The target is an antibiotic biosynthesis monooxygenase family protein from Tetrahymena thermophila.

Target sequence: MADQKLRIVATIKVKPESRDQNLVNAFKALVEETKKEEGNISYILHNDVKDPNTFVFVEEWRSPADIEKHMKSPHFTGFVGKLKAHLVAAPQIVTIRPLL

Starting nanobody, numbered sequentially along the chain: DVQLVESGGGLVQPGGSLRLSCAASGDTAWIYATGWYRQAPGKQRELVATISIIGRKKYADSVKGRFTISRDNAKNTVYLQMNSLRPEDTAVYYCNAKLIYDPDDDDGYWGQGTLVTVSS

A model of the two together, with the target as the first chain:
Amino acid sequence: MADQKLRIVATIKVKPESRDQNLVNAFKALVEETKKEEGNISYILHNDVKDPNTFVFVEEWRSPADIEKHMKSPHFTGFVGKLKAHLVAAPQIVTIRPLL
Amino acid sequence: DVQLVESGGGLVQPGGSLRLSCAASGDTAWIYATGWYRQAPGKQRELVATISIIGRKKYADSVKGRFTISRDNAKNTVYLQMNSLRPEDTAVYYCNAKLIYDPDDDDGYWGQGTLVTVSS
Repeated sequence: MADQKLRIVATIKVKPESRDQNLVNAFKALVEETKKEEGNISYILHNDVKDPNTFVFVEEWRSPADIEKHMKSPHFTGFVGKLKAHLVAAPQIVTIRPLL
Repeated sequence: DVQLVESGGGLVQPGGSLRLSCAASGDTAWIYATGWYRQAPGKQRELVATISIIGRKKYADSVKGRFTISRDNAKNTVYLQMNSLRPEDTAVYYCNAKLIYDPDDDDGYWGQGTLVTVSS
């Protein structure tokens, strides 16, 4: 498989009691550091319109290797390590490419 | 934590094929890489193939063109299709999973292994 641009959609559902400004600030810090990565084309956090406890990252990366580098970065691993206790379920992560 | 169960090993003649399966349970959404390793008697454990969460595959030179790693996300299962088997492929095959929330250098999680014997 050739190294090609990839898109990620990651859905994260947090416990209602964990949904506060500290959590949002942690997300903000992750986004700010991730956008500095050379391989990151875009990294945008969304909230579900009907559920403030559901967050969705929509991401684009230059290559699969850049995503793997991101997943080993201190800003990512540190964030994920802290986030796990606040989730109602494991994140759903889909890697996608344009079909058409 | 992740639990891994390998299956599909057995005795096969040279030139034959086997398909190994590695079924994962537990914190499977946190796996960033799954791989197959093998250890022949008296030898070091060696990498055979890996597949990352984003689908990037890597193979040892000794198996390129003969082995194929793949993943079925719905079943949380990683496969190793082994074709054109040779006596030197005889080994215990282990599945390994590495999790993103354990960022320090750790060995990941291992299955108990499945024996592949290729007899001439």

All structures and outcomes here are computed, and none has been confirmed by experiment.

What happens when the starting nanobody, our first parent, receives I54S+R56K in CDR2?

Prediction: Binding is much weaker, and no reliable pose emerges. In the parent, Ile54 lies against the target's helical Pro64, Ile67 and Glu68, while Arg56 touches Ala65 and forms a salt bridge with Glu68. Serine gives up hydrophobic bulk and lysine reshapes the charged group, but their effects cannot be separated.

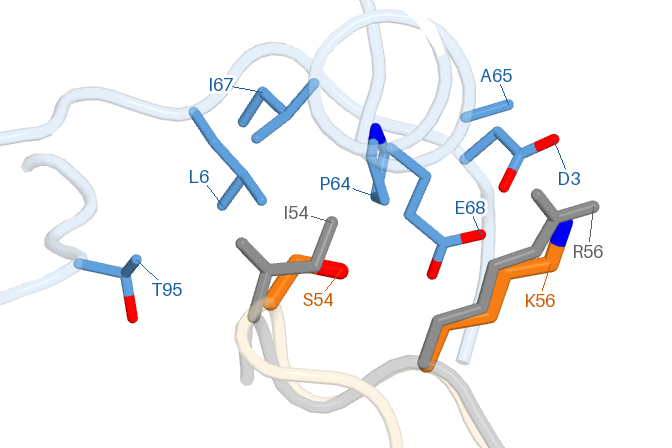
I54S+R56K overlaid on the parent's pose, with old side chains gray, new ones orange and target residues, including Pro64, Ile67 and Glu68, blue. Dashes in these pictures mark polar contacts in a single prediction; only those that persist from model to model count as bonds in the text.

How does an aromatic ring fare next door, with I53F?

Prediction: Binding is essentially unchanged. The binder's Ile53 rests on the target's Met71, and phenylalanine reaches Ile67 as well. Losses elsewhere, including the salt bridge from binder Asp27 to target Lys84, may offset that gain. The parent stays.

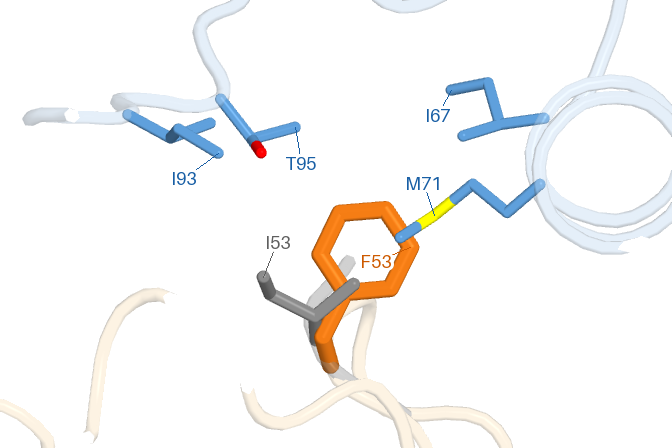
I53F beside target Ile67 and Met71.

What does I54H do on its own?

Prediction: The change is unfavorable for binding and leaves the pose uncertain. A flat, polar histidine is probably a poor substitute for isoleucine against the target's nonpolar Pro64 and Ile67. Ile54 is retained.

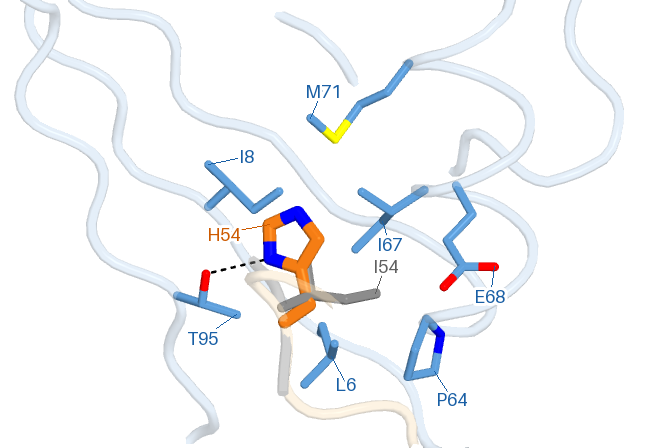
I54H near target Pro64, Ile67 and Glu68.

Does moving a side-chain branch matter, as in I100L in CDR3?

Prediction: Binding is stronger, and this candidate becomes the parent. Ile100 touches the target's Phe76 and Val80, whereas leucine keeps only Phe76. Elsewhere, binder Lys58 gains a salt bridge to target Glu68, while binder Asp27 and Tyr32 lose their contacts with target Lys84 and Lys72. The interface may settle differently around leucine, though the contacts give no clear explanation.

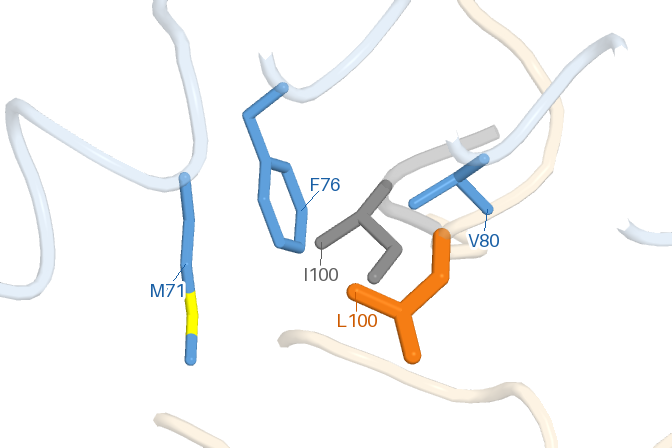
I100L with target Met71, Phe76 and Val80.

What follows from A29L in CDR1?

Prediction: Binding becomes far weaker, with no dependable pose. The binder's Ala29 only grazes Ala90 in a target loop. Leucine's branched bulk may crowd that edge or disturb CDR1, so the change is dropped.

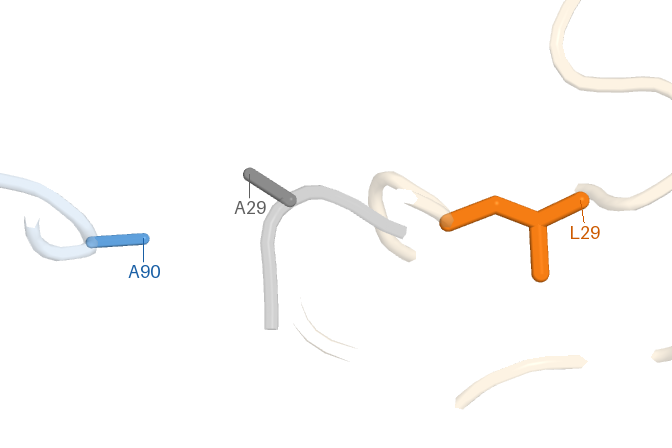
A29L overlaid on the parent's pose near target Ala90.

What if R56E reverses a charge in CDR2?

Prediction: The reversal is unfavorable for binding. The binder's Arg56 touches target Ala65 and pairs with Glu68. Glutamate loses both the Ala65 contact and the salt bridge, and remains against Glu68, where like charges probably repel. Arginine stays.

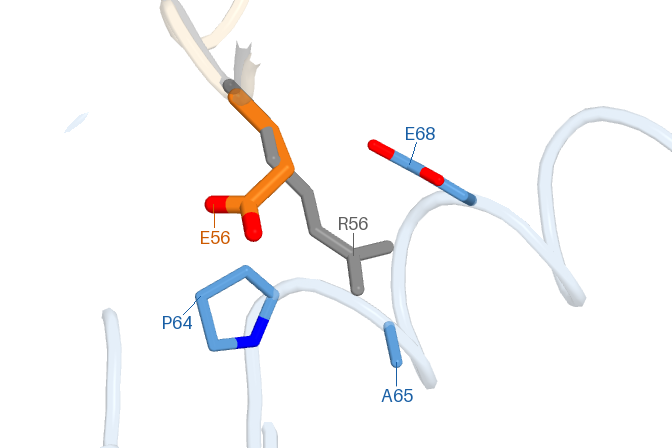
R56E beside target Ala65 and Glu68.

Are isoleucine and leucine interchangeable in I54L?

Prediction: Leucine gives weaker binding and is not kept. In this parent, Ile54 touches the target's Pro64 and Ile67, plus Thr95 on a strand. Leucine loses Thr95, and the bridge from binder Lys58 to target Glu68 also disappears. With hydrophobicity so similar, shape seems to matter here.

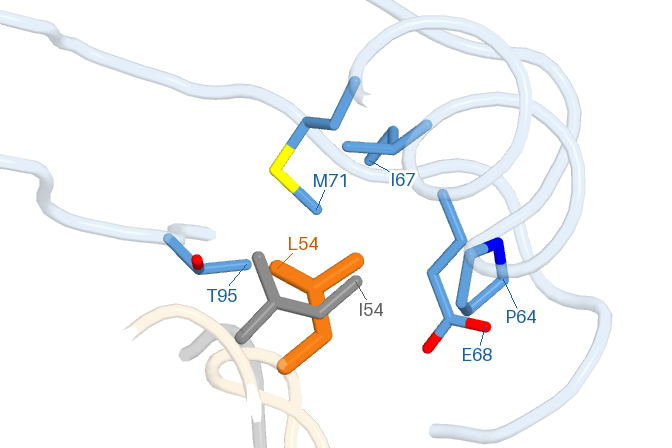
I54L among target Pro64, Ile67 and Thr95.

What comes of trimming CDR1 and CDR3 together, with A29G+Y101F?

Prediction: The pair is favorable for binding and is carried forward. Gly29 brushes the target's Pro91 as well as Ala90. Where Tyr101 lies against target Lys84, phenylalanine also reaches Val80, a natural partner for a nonpolar ring. Binder Ile54 regains contact with target Glu68. Either change could be responsible.

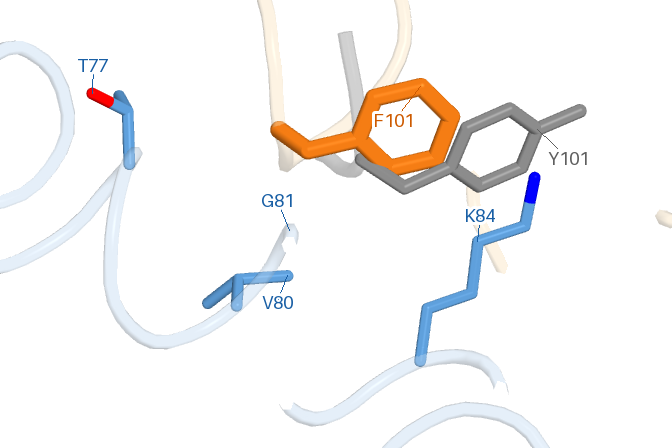
Y101F, one of the two changes, beside target Val80 and Lys84.

How does a positive charge fare in CDR1, with Y32R?

Prediction: Stronger binding makes this the new parent. Tyr32 lies against the target's Met71 and Lys72, while arginine keeps just Met71, which its aliphatic stem can cover. Binder Ser52 gains packing against target Glu68, and binder Pro103 leaves target Thr77. Arg32 makes no salt bridge, so the reason for the gain is unclear.

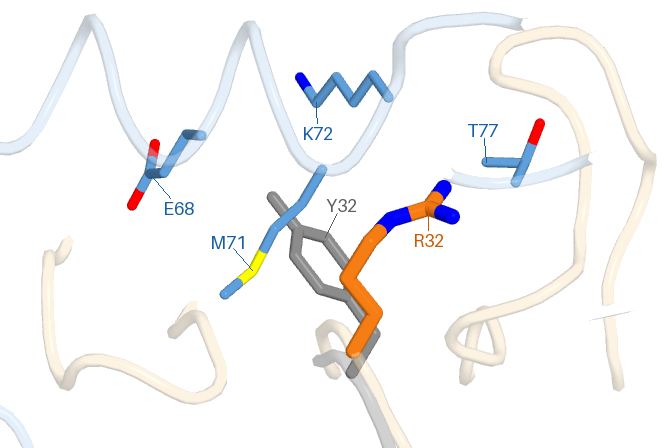
Y32R near target Glu68, Met71 and Lys72.

What about two more positive charges, G29K+L100R?

Prediction: The pair is strongly unfavorable for binding, and the pose is unresolved. The parent's Gly29 skims target Ala90, and its Leu100 sits against Phe76 and Pro91. Arginine may put a charge on that nonpolar surface, and lysine may crowd the loop edge. Neither is tested alone, and neither is kept.

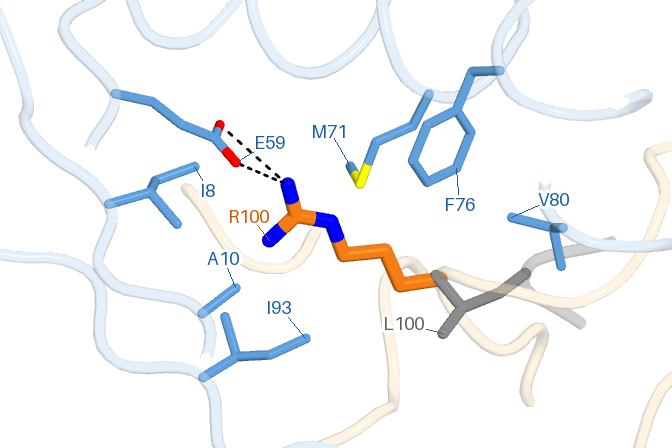
L100R, one of the two changes, near target Met71, Phe76 and Val80.

What happens when three side chains shrink in R32N+I54A+R56A?

Prediction: Much weaker binding results, without a trustworthy pose. In the parent, these residues cover the target's helix from Pro64 to Met71, and Arg56 pairs with target Glu68. Shortening them all probably strips away too much contact, though no single change can be blamed. The parent stands.

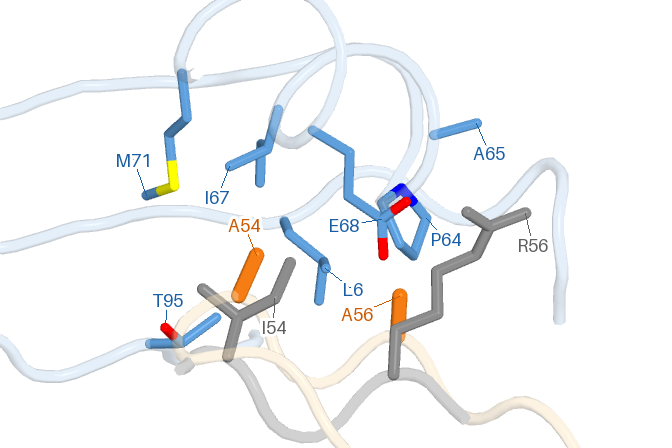
I54A+R56A, two of the three changes, near target Pro64, Ile67 and Glu68.

Can a smaller hydrophobic residue serve in CDR1, with W30L?

Prediction: Binding is far weaker, so tryptophan stays. The binder's Trp30 spans the target's Val80, Lys84, Leu87, Ala90 and Pro91, and leucine holds only Ala90. Binder Arg32 also leaves target Met71, and binder Ser52 loses its hydrogen bond and packing with target Glu68. The broad indole ring appears to anchor the wider interface.

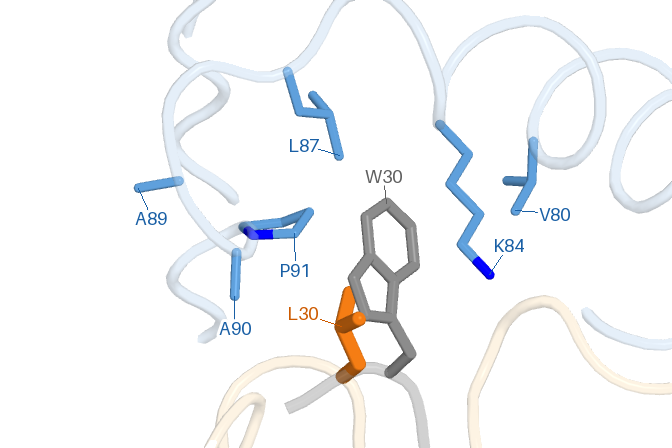
W30L amid target Val80, Lys84, Leu87, Ala90 and Pro91.

Taken alone, what does the charge-preserving R56K do?

Prediction: It is unfavorable for binding and is set aside. Like arginine, lysine touches the target's Pro64, Ala65 and Glu68, but the salt bridges to Glu68 from binder positions 56 and 58 both vanish. Positive charge alone does not seem sufficient.

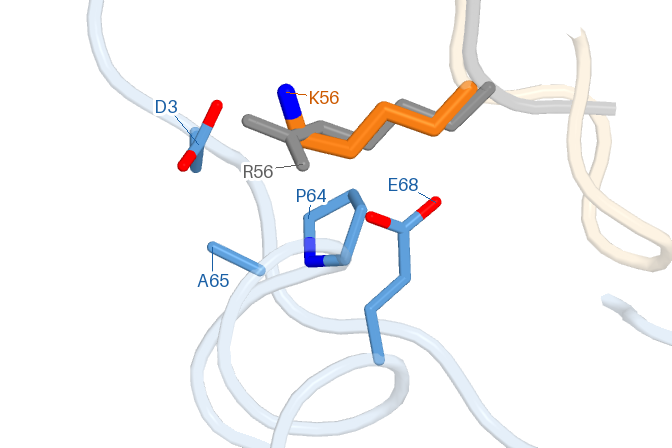
R56K beside target Pro64, Ala65 and Glu68.

How is a small polar residue received, with G29N?

Prediction: Binding stays about level, and the parent keeps glycine. Both residues make only glancing contact with target Ala90. This edge apparently accepts a compact polar side chain, although leucine fares badly here.

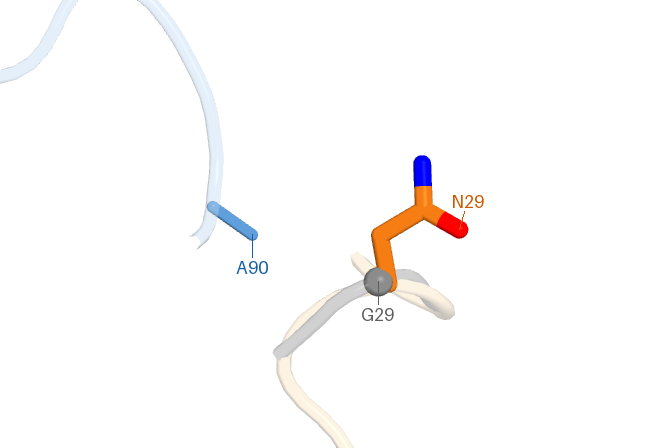
G29N near target Ala90.

And if R56W trades the charge for a ring?

Prediction: Binding is about the same, so Arg56 remains. Tryptophan covers the target's Pro64, Ala65 and Glu68 without a salt bridge, while binder Ser52 loses its packing against Glu68. That bridge therefore looks dispensable. Arginine and tryptophan share a large, flat end group, which glutamate and lysine lack and which may suit this helix surface.

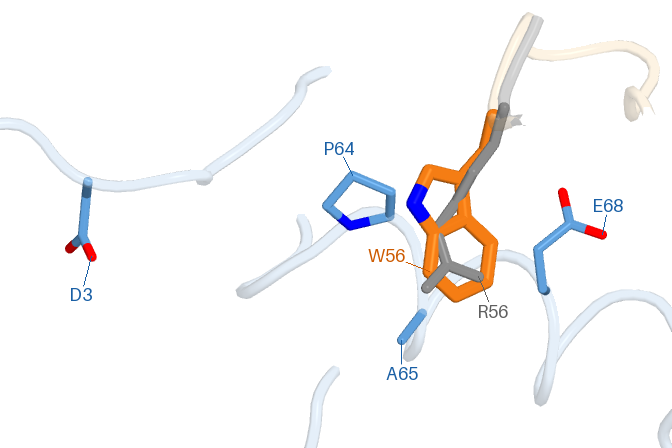
R56W against target Pro64, Ala65 and Glu68.

What is the effect of L99M+F101Y+D102Q in CDR3?

Prediction: Together they give stronger binding and form the next parent. Binder position 99 has no consistent target contact before or after, and position 102 only skims target Thr77. The restored Tyr101 keeps the target's Val80 and Lys84 but loses Gly81, and binder Asp27 recovers its bridge to Lys84. A shift in the loop's shape or charge may help, but no change can be singled out.

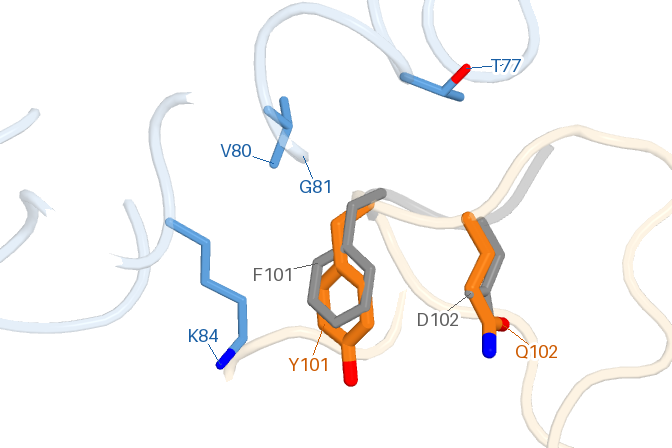
F101Y+D102Q, two of the three changes, near target Thr77, Val80 and Lys84.

Further along CDR3, what does D104Y bring?

Prediction: Binding is weaker, and aspartate is retained. Either binder residue touches the target's Lys72. Aspartate's negative charge may complement that lysine even without a salt bridge, an attraction tyrosine would forfeit.

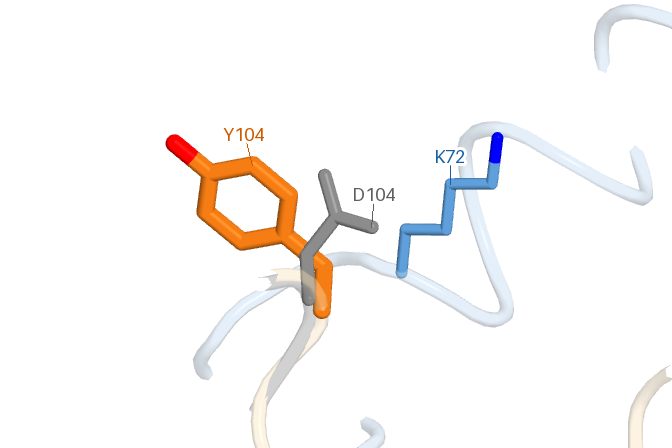
D104Y beside target Lys72.

How does an acid compare with a ring in Y101D?

Prediction: There is no appreciable difference in binding, and the parent keeps Tyr101. Aspartate preserves the contacts with target Val80 and Lys84 and adds a salt bridge to Lys84. The charge pair may simply compensate for the lost ring surface.

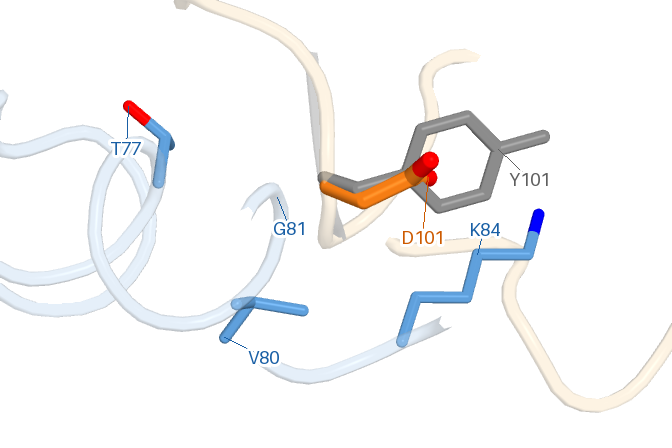
Y101D beside target Val80 and Lys84.

The best design overall is the parent produced by L99M+F101Y+D102Q. It differs from the start by A29G+Y32R+L99M+I100L+D102Q, with position 101 back to tyrosine. Its modelled interface is confident, and its predicted binding is much stronger than the starting nanobody's.

Final sequence: DVQLVESGGGLVQPGGSLRLSCAASGDTGWIRATGWYRQAPGKQRELVATISIIGRKKYADSVKGRFTISRDNAKNTVYLQMNSLRPEDTAVYYCNAKMLYQPDDDDGYWGQGTLVTVSS

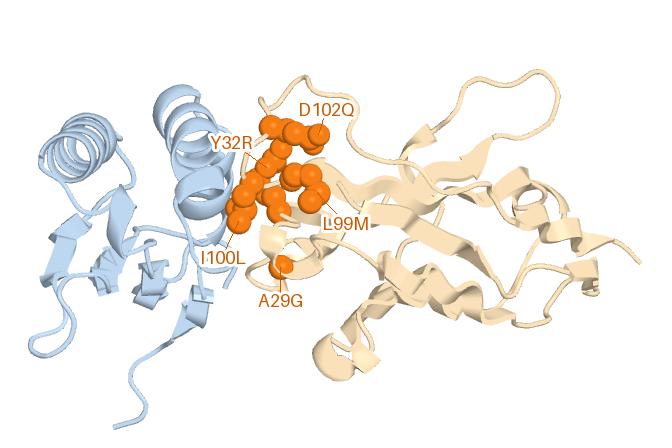
The final complex, with the target pale blue, the binder pale orange and side chains that differ from the start as orange spheres.

So what does this target want from a binder? The predictions favor well-shaped hydrophobic side chains at the main contacts: Trp30 across the target's patch from Val80 to Pro91, Ile54 against target Pro64 and Ile67, and Leu100 against target Phe76. The target's Met71 is covered by binder Arg32, which is preferred to tyrosine, and by either isoleucine or phenylalanine at position 53.

Around the target's Glu68, the favored arrangement has binder Ser52 making a hydrogen bond, Lys58 making a salt bridge, and a large, flat-ended arginine or tryptophan at position 56. The target's lysines sit well with binder acids, Asp27 at Lys84 and Asp104 at Lys72, while binder position 101 tolerates a ring or an aspartate. Position 29 does well with glycine or asparagine.

On the binder, the predictions argue against shrinking Trp30, replacing Ile54 even with leucine, placing leucine at 29, putting glutamate or lysine at 56, and trading Asp104 for tyrosine.